Designing a minibinder for an archaeal M67 family peptidase

The target is an M67 family peptidase, or possibly one domain of it, from a Candidatus Bathyarchaeota archaeon.

Target sequence: MFVRIRESQIKLLIDEACCRNPIEACALLFGESSKDICFVKKVVVTPNILSSAIEFQISPELIVAELKKAETEGLELVGIFHSHPTTPYPSVVDLENMKLWVNVFWLIFSLTEGKIAVHLIRNKVLEEMELEIMS

Starting design, 81 residues: MKITVYLNPRTGALAIRFGDRPPYVLALGRREDLPAVLDLLLADADPEDAEAIRRAEEDGTVEIEVGDDTVTLTVDPDAVR

This is the structural model for those sequences.
């Protein structure tokens, strides 16, 4: 299974993570998904209302507003982005939250490793997805 | 479109569903977040309908029309964990 995202969108996310460091940056990722490919079409950078280096939260009212807007554009929520100071892998807290966001991949950028990894829980199993960056 | 907000009155968990498209149900937060979510969804609602949905305290469903949308609050102790 692949996640496809444009290089400009990745740069936007990385720039936001660097700007917010040491606070975890976060964003909503909208697009289209199929069995084998999720295509990110719209990135919405969101404030981390916890202002924390170890966890993030996106305002519930902002989530609702962006979901409503995406619906009118024929887009669905396909993923969530956030940054970590250390590794591009889900924390224990992330794993608990991933169980509550069915069919949504998690794109995590590590500030110290300079790496992105993409994760999804399917059938209660954490899987790392392949990331395809397009120009 | 149909928009359903789920509240678990036992745990305070809050979730939302837009139509029947995947993902069907997304966790939003806690009961404390409900007023702000409703403010957004009910901005154009008739004030009396908006009051009815905000007063939903017991198990059950309140549904109102807001423009072209149908907004539903479902209070269910088995919703969302």
């Amino acid at each position: 299974m692949f996640v496809r995202i444009r290089e400009s969108q990745i740069k936007l996310l990385i720039d936001e993570a660097c700007c917010r460091n040491p606070i975890e940056a976060c964003a909503l990722l909208f697009g289209e998904s199929s069995k084998d490919i999720c295509f990110v079409k719209k990135v919405v950078v969101t404030p981390n209302i916890l202002s924390s280096a170890i966890e993030f939260q996106i305002s519930p009212e902002l989530i609702v507003a962006e979901l409503k807007k995406a619906e009118t554009e024929g887009l669905e929520l396909v993923g969530i982005f956030h940054s970590h100071p250390t590794t591009p892998y889900p924390s224990v807290v992330d794993l608990e939250n991933m169980k509550l966001w069915v069919n949504v991949f998690w794109l995590i950028f590590s500030l110290t490793e300079g790496k992105i990894a993409v994760h999804l829980i399917r059938n209660k199993v954490l899987e790392e997805m392949e990331l395809e960056i397009m120009s | 479109m149909k928009i359903t907000v789920y509240l678990n009155p036992r745990t305070g968990a809050l979730a939302i569903r837009f139509g029947d498209r995947p993902p069907y149900v997304l966790a939003l937060g806690r009961r404390e977040d409900l007023p702000a979510v409703l403010d957004l969804l009910l901005a154009d609602a008739d004030p009396e309908d908006a009051e009815a949905i905000r007063r939903a305290e017991e198990d059950g469903t309140v549904e109102i029309e807001v423009g072209d949308d149908t907004v539903t609050l479902t209070v269910d102790p088995d919703a969302v964990r």

Nothing here is measured in a lab: every structure and every effect on binding is computed.

The binder starts out lying against a target helix. Its strand residues Ile16 and Leu28 and its helix residues Val37, Leu40 and Leu41 gather around target Val64, while Phe18 rests on target Leu67 and Lys68. Salt bridges join binder Arg21 to target Glu71 and binder Asp69 to target Lys68. On the binder's third strand, Leu26 and Ala27 meet target Trp101 and Leu100, respectively.

Each step makes substitutions in the running best, initially this design, and is compared with it. They are carried forward only if predicted binding improves.

Step 1. What do R21N and D69F do? Prediction: computed binding goes down. Neither new side chain is charged, so the salt bridges to target Glu71 and Lys68 cannot form. That is a plausible cost, though the variant has no reliable pose to confirm it.

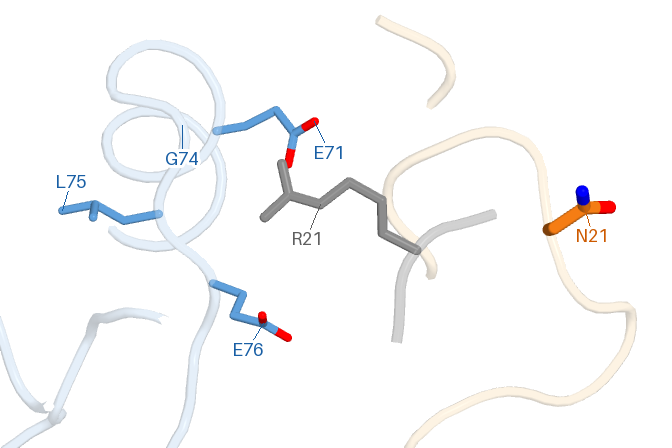
R21N near target Glu71 and Glu76, overlaid on the earlier pose, with the old side chain gray, the new one orange and target residues blue. In every panel, a dashed line is a polar contact in that particular model; the description keeps to bonds found in a majority of the models.

Step 2. How does R21Y fare with L40G? Prediction: predicted binding is reduced. Tyrosine cannot replace Arg21's charge beside target Glu71. Glycine removes the side chain covering target Val64 and Ala65 and tends to destabilize helices. The placement is uncertain, and either change could be responsible.

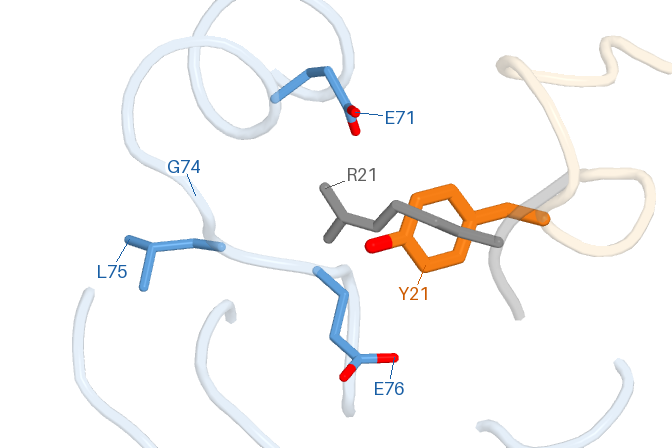
R21Y near target Glu71 and Glu76, overlaid on the earlier pose.

Step 3. What follows from R21P, V25P and L40G? Prediction: computed binding drops, with no dependable pose. The Arg21 salt bridge and Leu40 side chain are again removed. Val25 only grazes target Leu100, but proline lacks a backbone NH and may disrupt its strand.

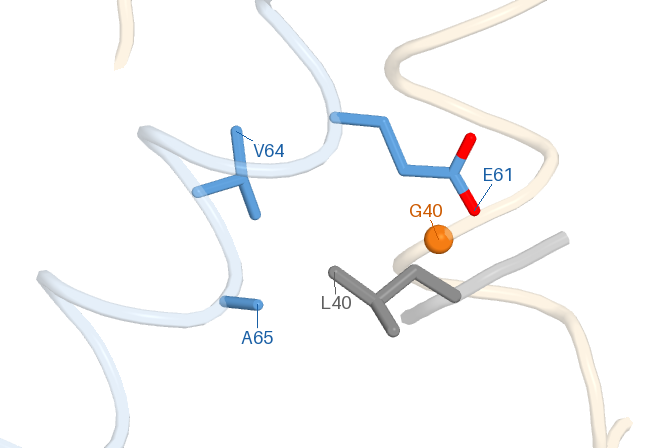
L40G with target Glu61, Val64 and Ala65.

Step 4. What happens with L26W, A27F and V37R? Prediction: computed binding goes down sharply. Large rings replace the residues against target Trp101 and Leu100, and a charge replaces the valine on target Pro60 and Val64. Crowding or a buried charge could explain this, but the new contacts are unknown.

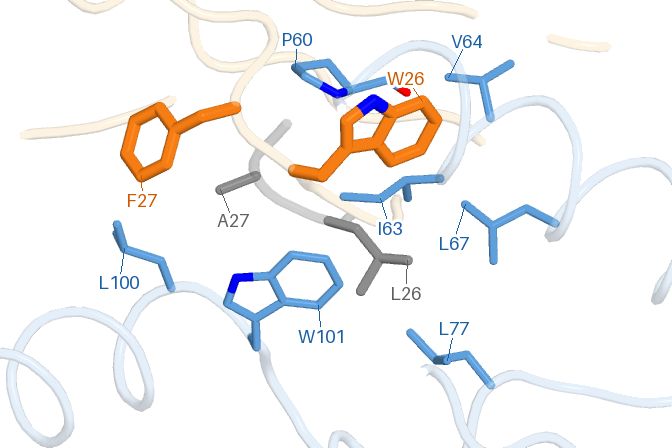
L26W and A27F near target Ile63, Leu100 and Trp101, overlaid on the earlier pose.

Step 5. How do I3L and F18M compare? Prediction: predicted binding is greatly reduced. Binder Ile3 only brushes target Lys68, whereas Phe18 packs on both Leu67 and Lys68. Flexible methionine may be a poor stand-in for a flat ring, although no trustworthy pose shows this.

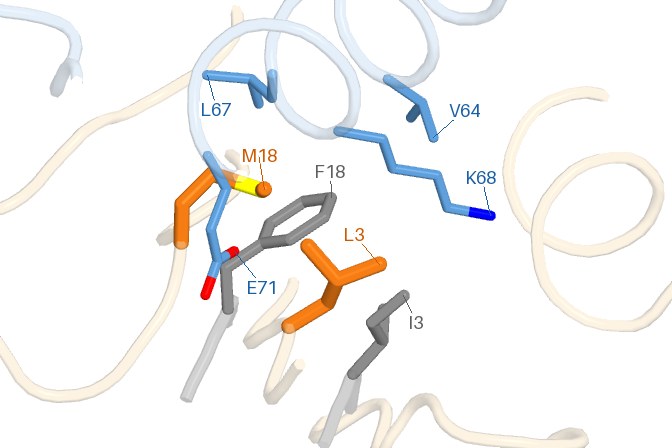
F18M and I3L with target Val64, Leu67 and Lys68.

Step 6. What is the effect of M1Q with L41I? Prediction: there is a large fall in computed binding. Met1 lies against target Glu71 and Leu41 against target Val64. Isoleucine branches nearer the backbone and may fit this helix position badly, but with the pose unresolved, the cause is unclear.

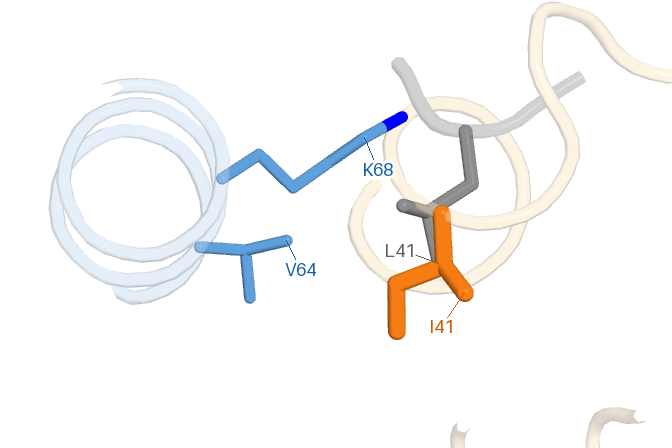
L41I with target Val64 and Lys68.

Step 7. What about F18T and D69S? Prediction: computed binding falls steeply. Target Lys68 stands to lose both the ring along its side chain and its acidic partner. Small polar residues probably replace neither, and the binder's position becomes uncertain.

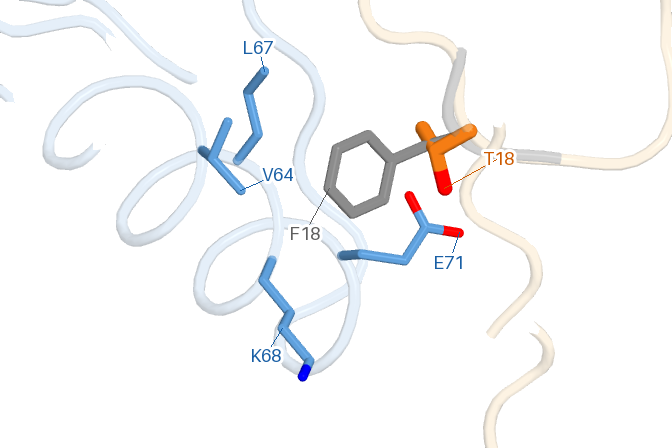
F18T near target Leu67 and Lys68, overlaid on the earlier pose.

Step 8. What comes of M1L, I16M and L41I? Prediction: predicted binding is much reduced, and no clear pose emerges. Leucine replaces the methionine on target Glu71, and the other substitutions reshape the packing around target Val64. All remain hydrophobic, which suggests that shape matters too.

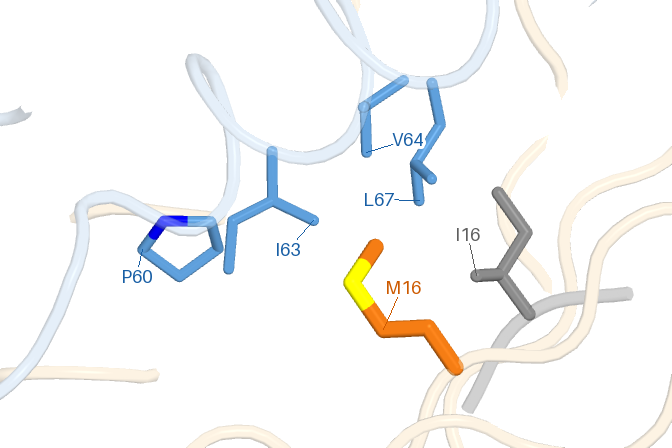
I16M with target Ile63, Val64 and Leu67.

Step 9. How does F18T do alongside A27V? Prediction: computed binding goes far down. The ring on target Leu67 and Lys68 is removed, and the alanine against target Leu100 grows. No firm pose results, but another large loss with Thr18 adds to the case for phenylalanine.

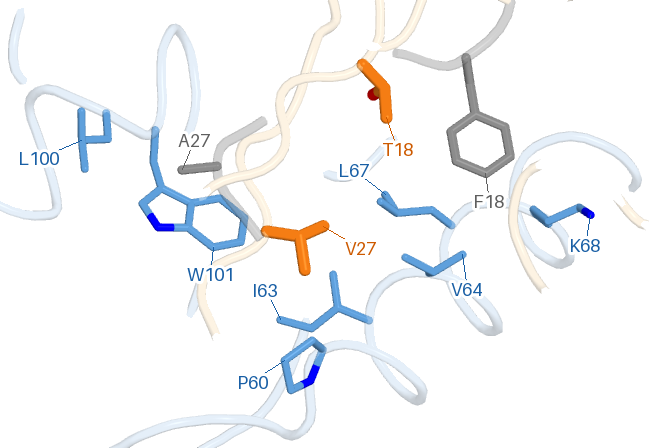
A27V and F18T with target Leu67, Lys68 and Leu100.

Step 10. What do A36K and L40A bring? Prediction: predicted binding is essentially unchanged. Lys36 packs on target Glu61, as alanine did, without forming a salt bridge. Ala40 keeps target Val64 but loses Ala65, while binder Ala27 gains a backbone hydrogen bond with target Leu100. Gains and losses may cancel, and the starting design remains the running best.

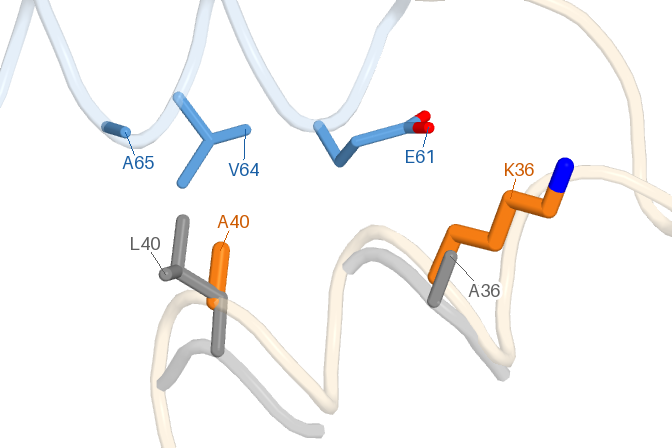
L40A and A36K with target Glu61, Val64 and Ala65.

Step 11. What results from F18T, A36V and L41I? Prediction: computed binding declines heavily, without a reliable pose. Valine, a poorer helix former, replaces the alanine on target Glu61. The other substitutions alter residues on target Leu67, Lys68 and Val64, and both appear in earlier large losses, so Val36 cannot be judged separately.

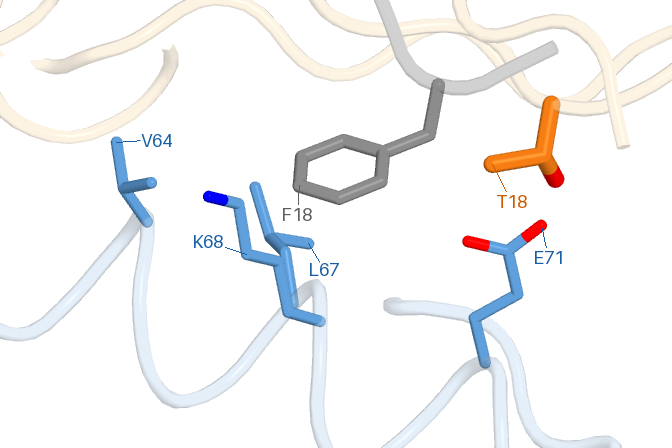
F18T with target Val64, Leu67 and Lys68.

Step 12. What happens when A27V joins L40W? Prediction: predicted binding is reduced. Both add bulk, one against target Leu100 and the other against target Val64 and Ala65. Tryptophan may hold the helices apart, though the placement is too uncertain to tell.

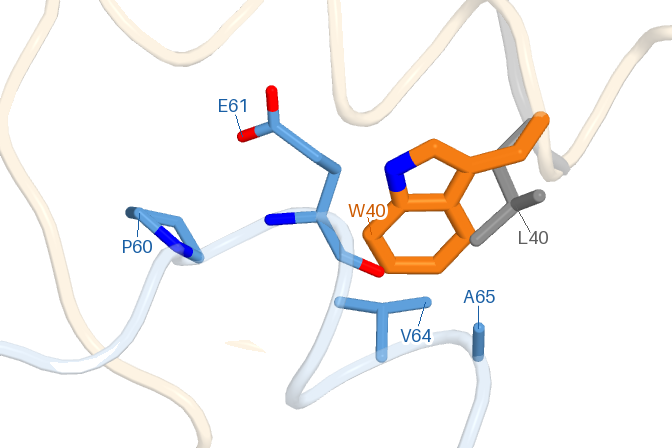
L40W near target Glu61, Val64 and Ala65, overlaid on the earlier pose.

Step 13. How do M1R and R21K fare? Prediction: computed binding goes down. Both original residues contact target Glu71, and both replacements are positive, yet no convincing pose forms. Complementary charge alone is apparently not enough.

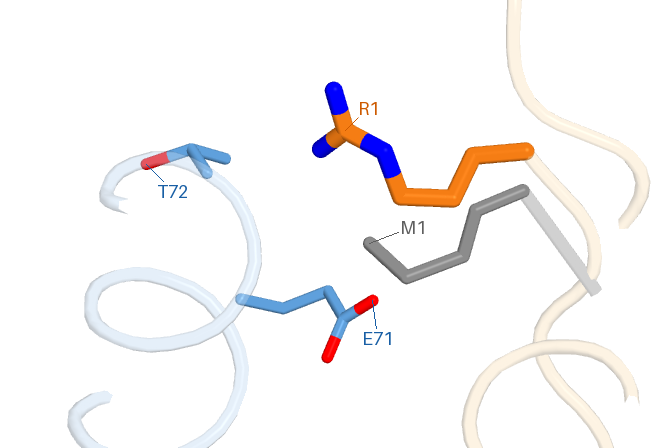
M1R with target Glu71 and Thr72.

Step 14. What do A13R, L40V and V80L do together? Prediction: computed binding goes up sharply. Ala13 has no steady target contact, but the longer Arg13 reaches target Leu100. Val40 packs on target Glu61 and Ala65, where leucine met Val64 and Ala65, and its compact shape may seat the helix better. Binder position 80 makes no lasting contact either way. The credit cannot be divided, and all three enter the running best.

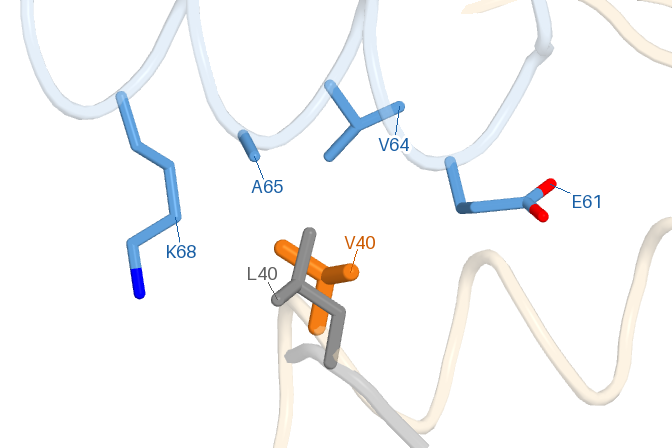
L40V with target Glu61, Val64 and Ala65.

Step 15. What is the effect of M1K with L26I? Prediction: predicted binding is greatly improved. Lys1 packs on target Glu71 as methionine did. In the running best, Leu26 only skims target Leu67, Leu100 and Trp101, whereas Ile26 packs on Leu100 and forms a backbone hydrogen bond with it. Isoleucine favors strands and may help align this one, though its effect is not isolated. The pose shifts: binder Phe18 trades target Glu71 for Val64, Pro22 gains target Val102 and Asn103, and Tyr24 loses target Leu67 and a hydrogen bond to the Leu77 backbone. Both substitutions join the running best.

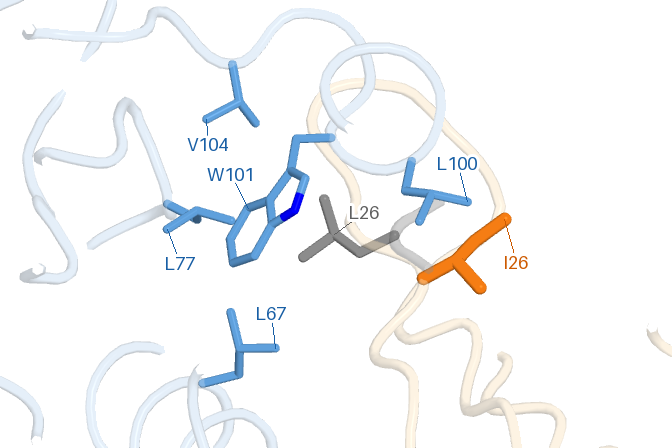
L26I with target Leu67, Leu100 and Trp101.

Step 16. What follows from I16L and D33Y? Prediction: computed binding goes down sharply. Ile16 packs on target Val64, but leucine only grazes Val64 and Leu67. Tyr33 keeps aspartate's contact with target Pro60 and adds Ile49 and Gln57. The pose shifts, bringing Ile26 onto target Leu67 and Trp101 and Ala27 onto Leu100. Meanwhile Phe18, Pro22 and Pro23 lose target Val64, Val102 and Asn103, respectively. The new contacts seemingly fail to repay those losses, and the substitutions are dropped.

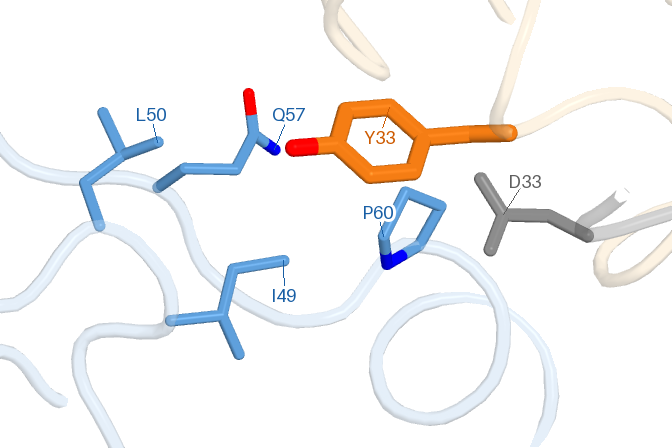
D33Y with target Ile49, Gln57 and Pro60.

The overall best is the step 15 design, carrying M1K, A13R, L26I, L40V and V80L. Its interface is confidently modelled, and its predicted binding is far better than at the start.

Final design: KKITVYLNPRTGRLAIRFGDRPPYVIALGRREDLPAVLDVLLADADPEDAEAIRRAEEDGTVEIEVGDDTVTLTVDPDALR

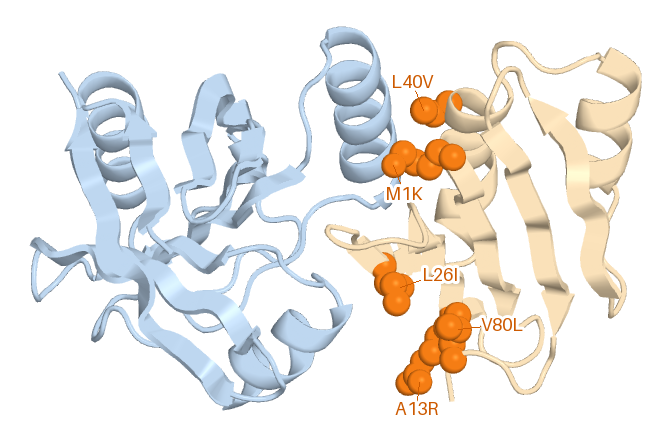
The final complex, with the target pale blue, the binder pale orange and side chains that differ from the start as orange spheres.

What does this target want? The predictions favor closely fitted hydrophobic side chains around target Val64: binder Ile16, compact Val40, Leu41 and aromatic Phe18, which also covers target Leu67 and Lys68. Binder Val37 extends this packing to target Pro60 and Glu61, and small Ala27 fits against target Pro60 and Ile63. The predictions also favor backbone hydrogen bonds along the target loop, from Ile26 to Leu100 and from Tyr24 to Val102, with binder Pro22 and Pro23 packed alongside. At the edge, binder Asp69 supplies an acid for target Lys68, and Lys1 lies against target Glu71.

The predictions disfavor replacing binder Ile16, Phe18 or Leu41, enlarging Ala27, and putting glycine or tryptophan at position 40. Every variant replacing Arg21 also has reduced predicted binding, although its salt bridge is absent from the final interface. Because substitutions always come in groups, these preferences remain inferences.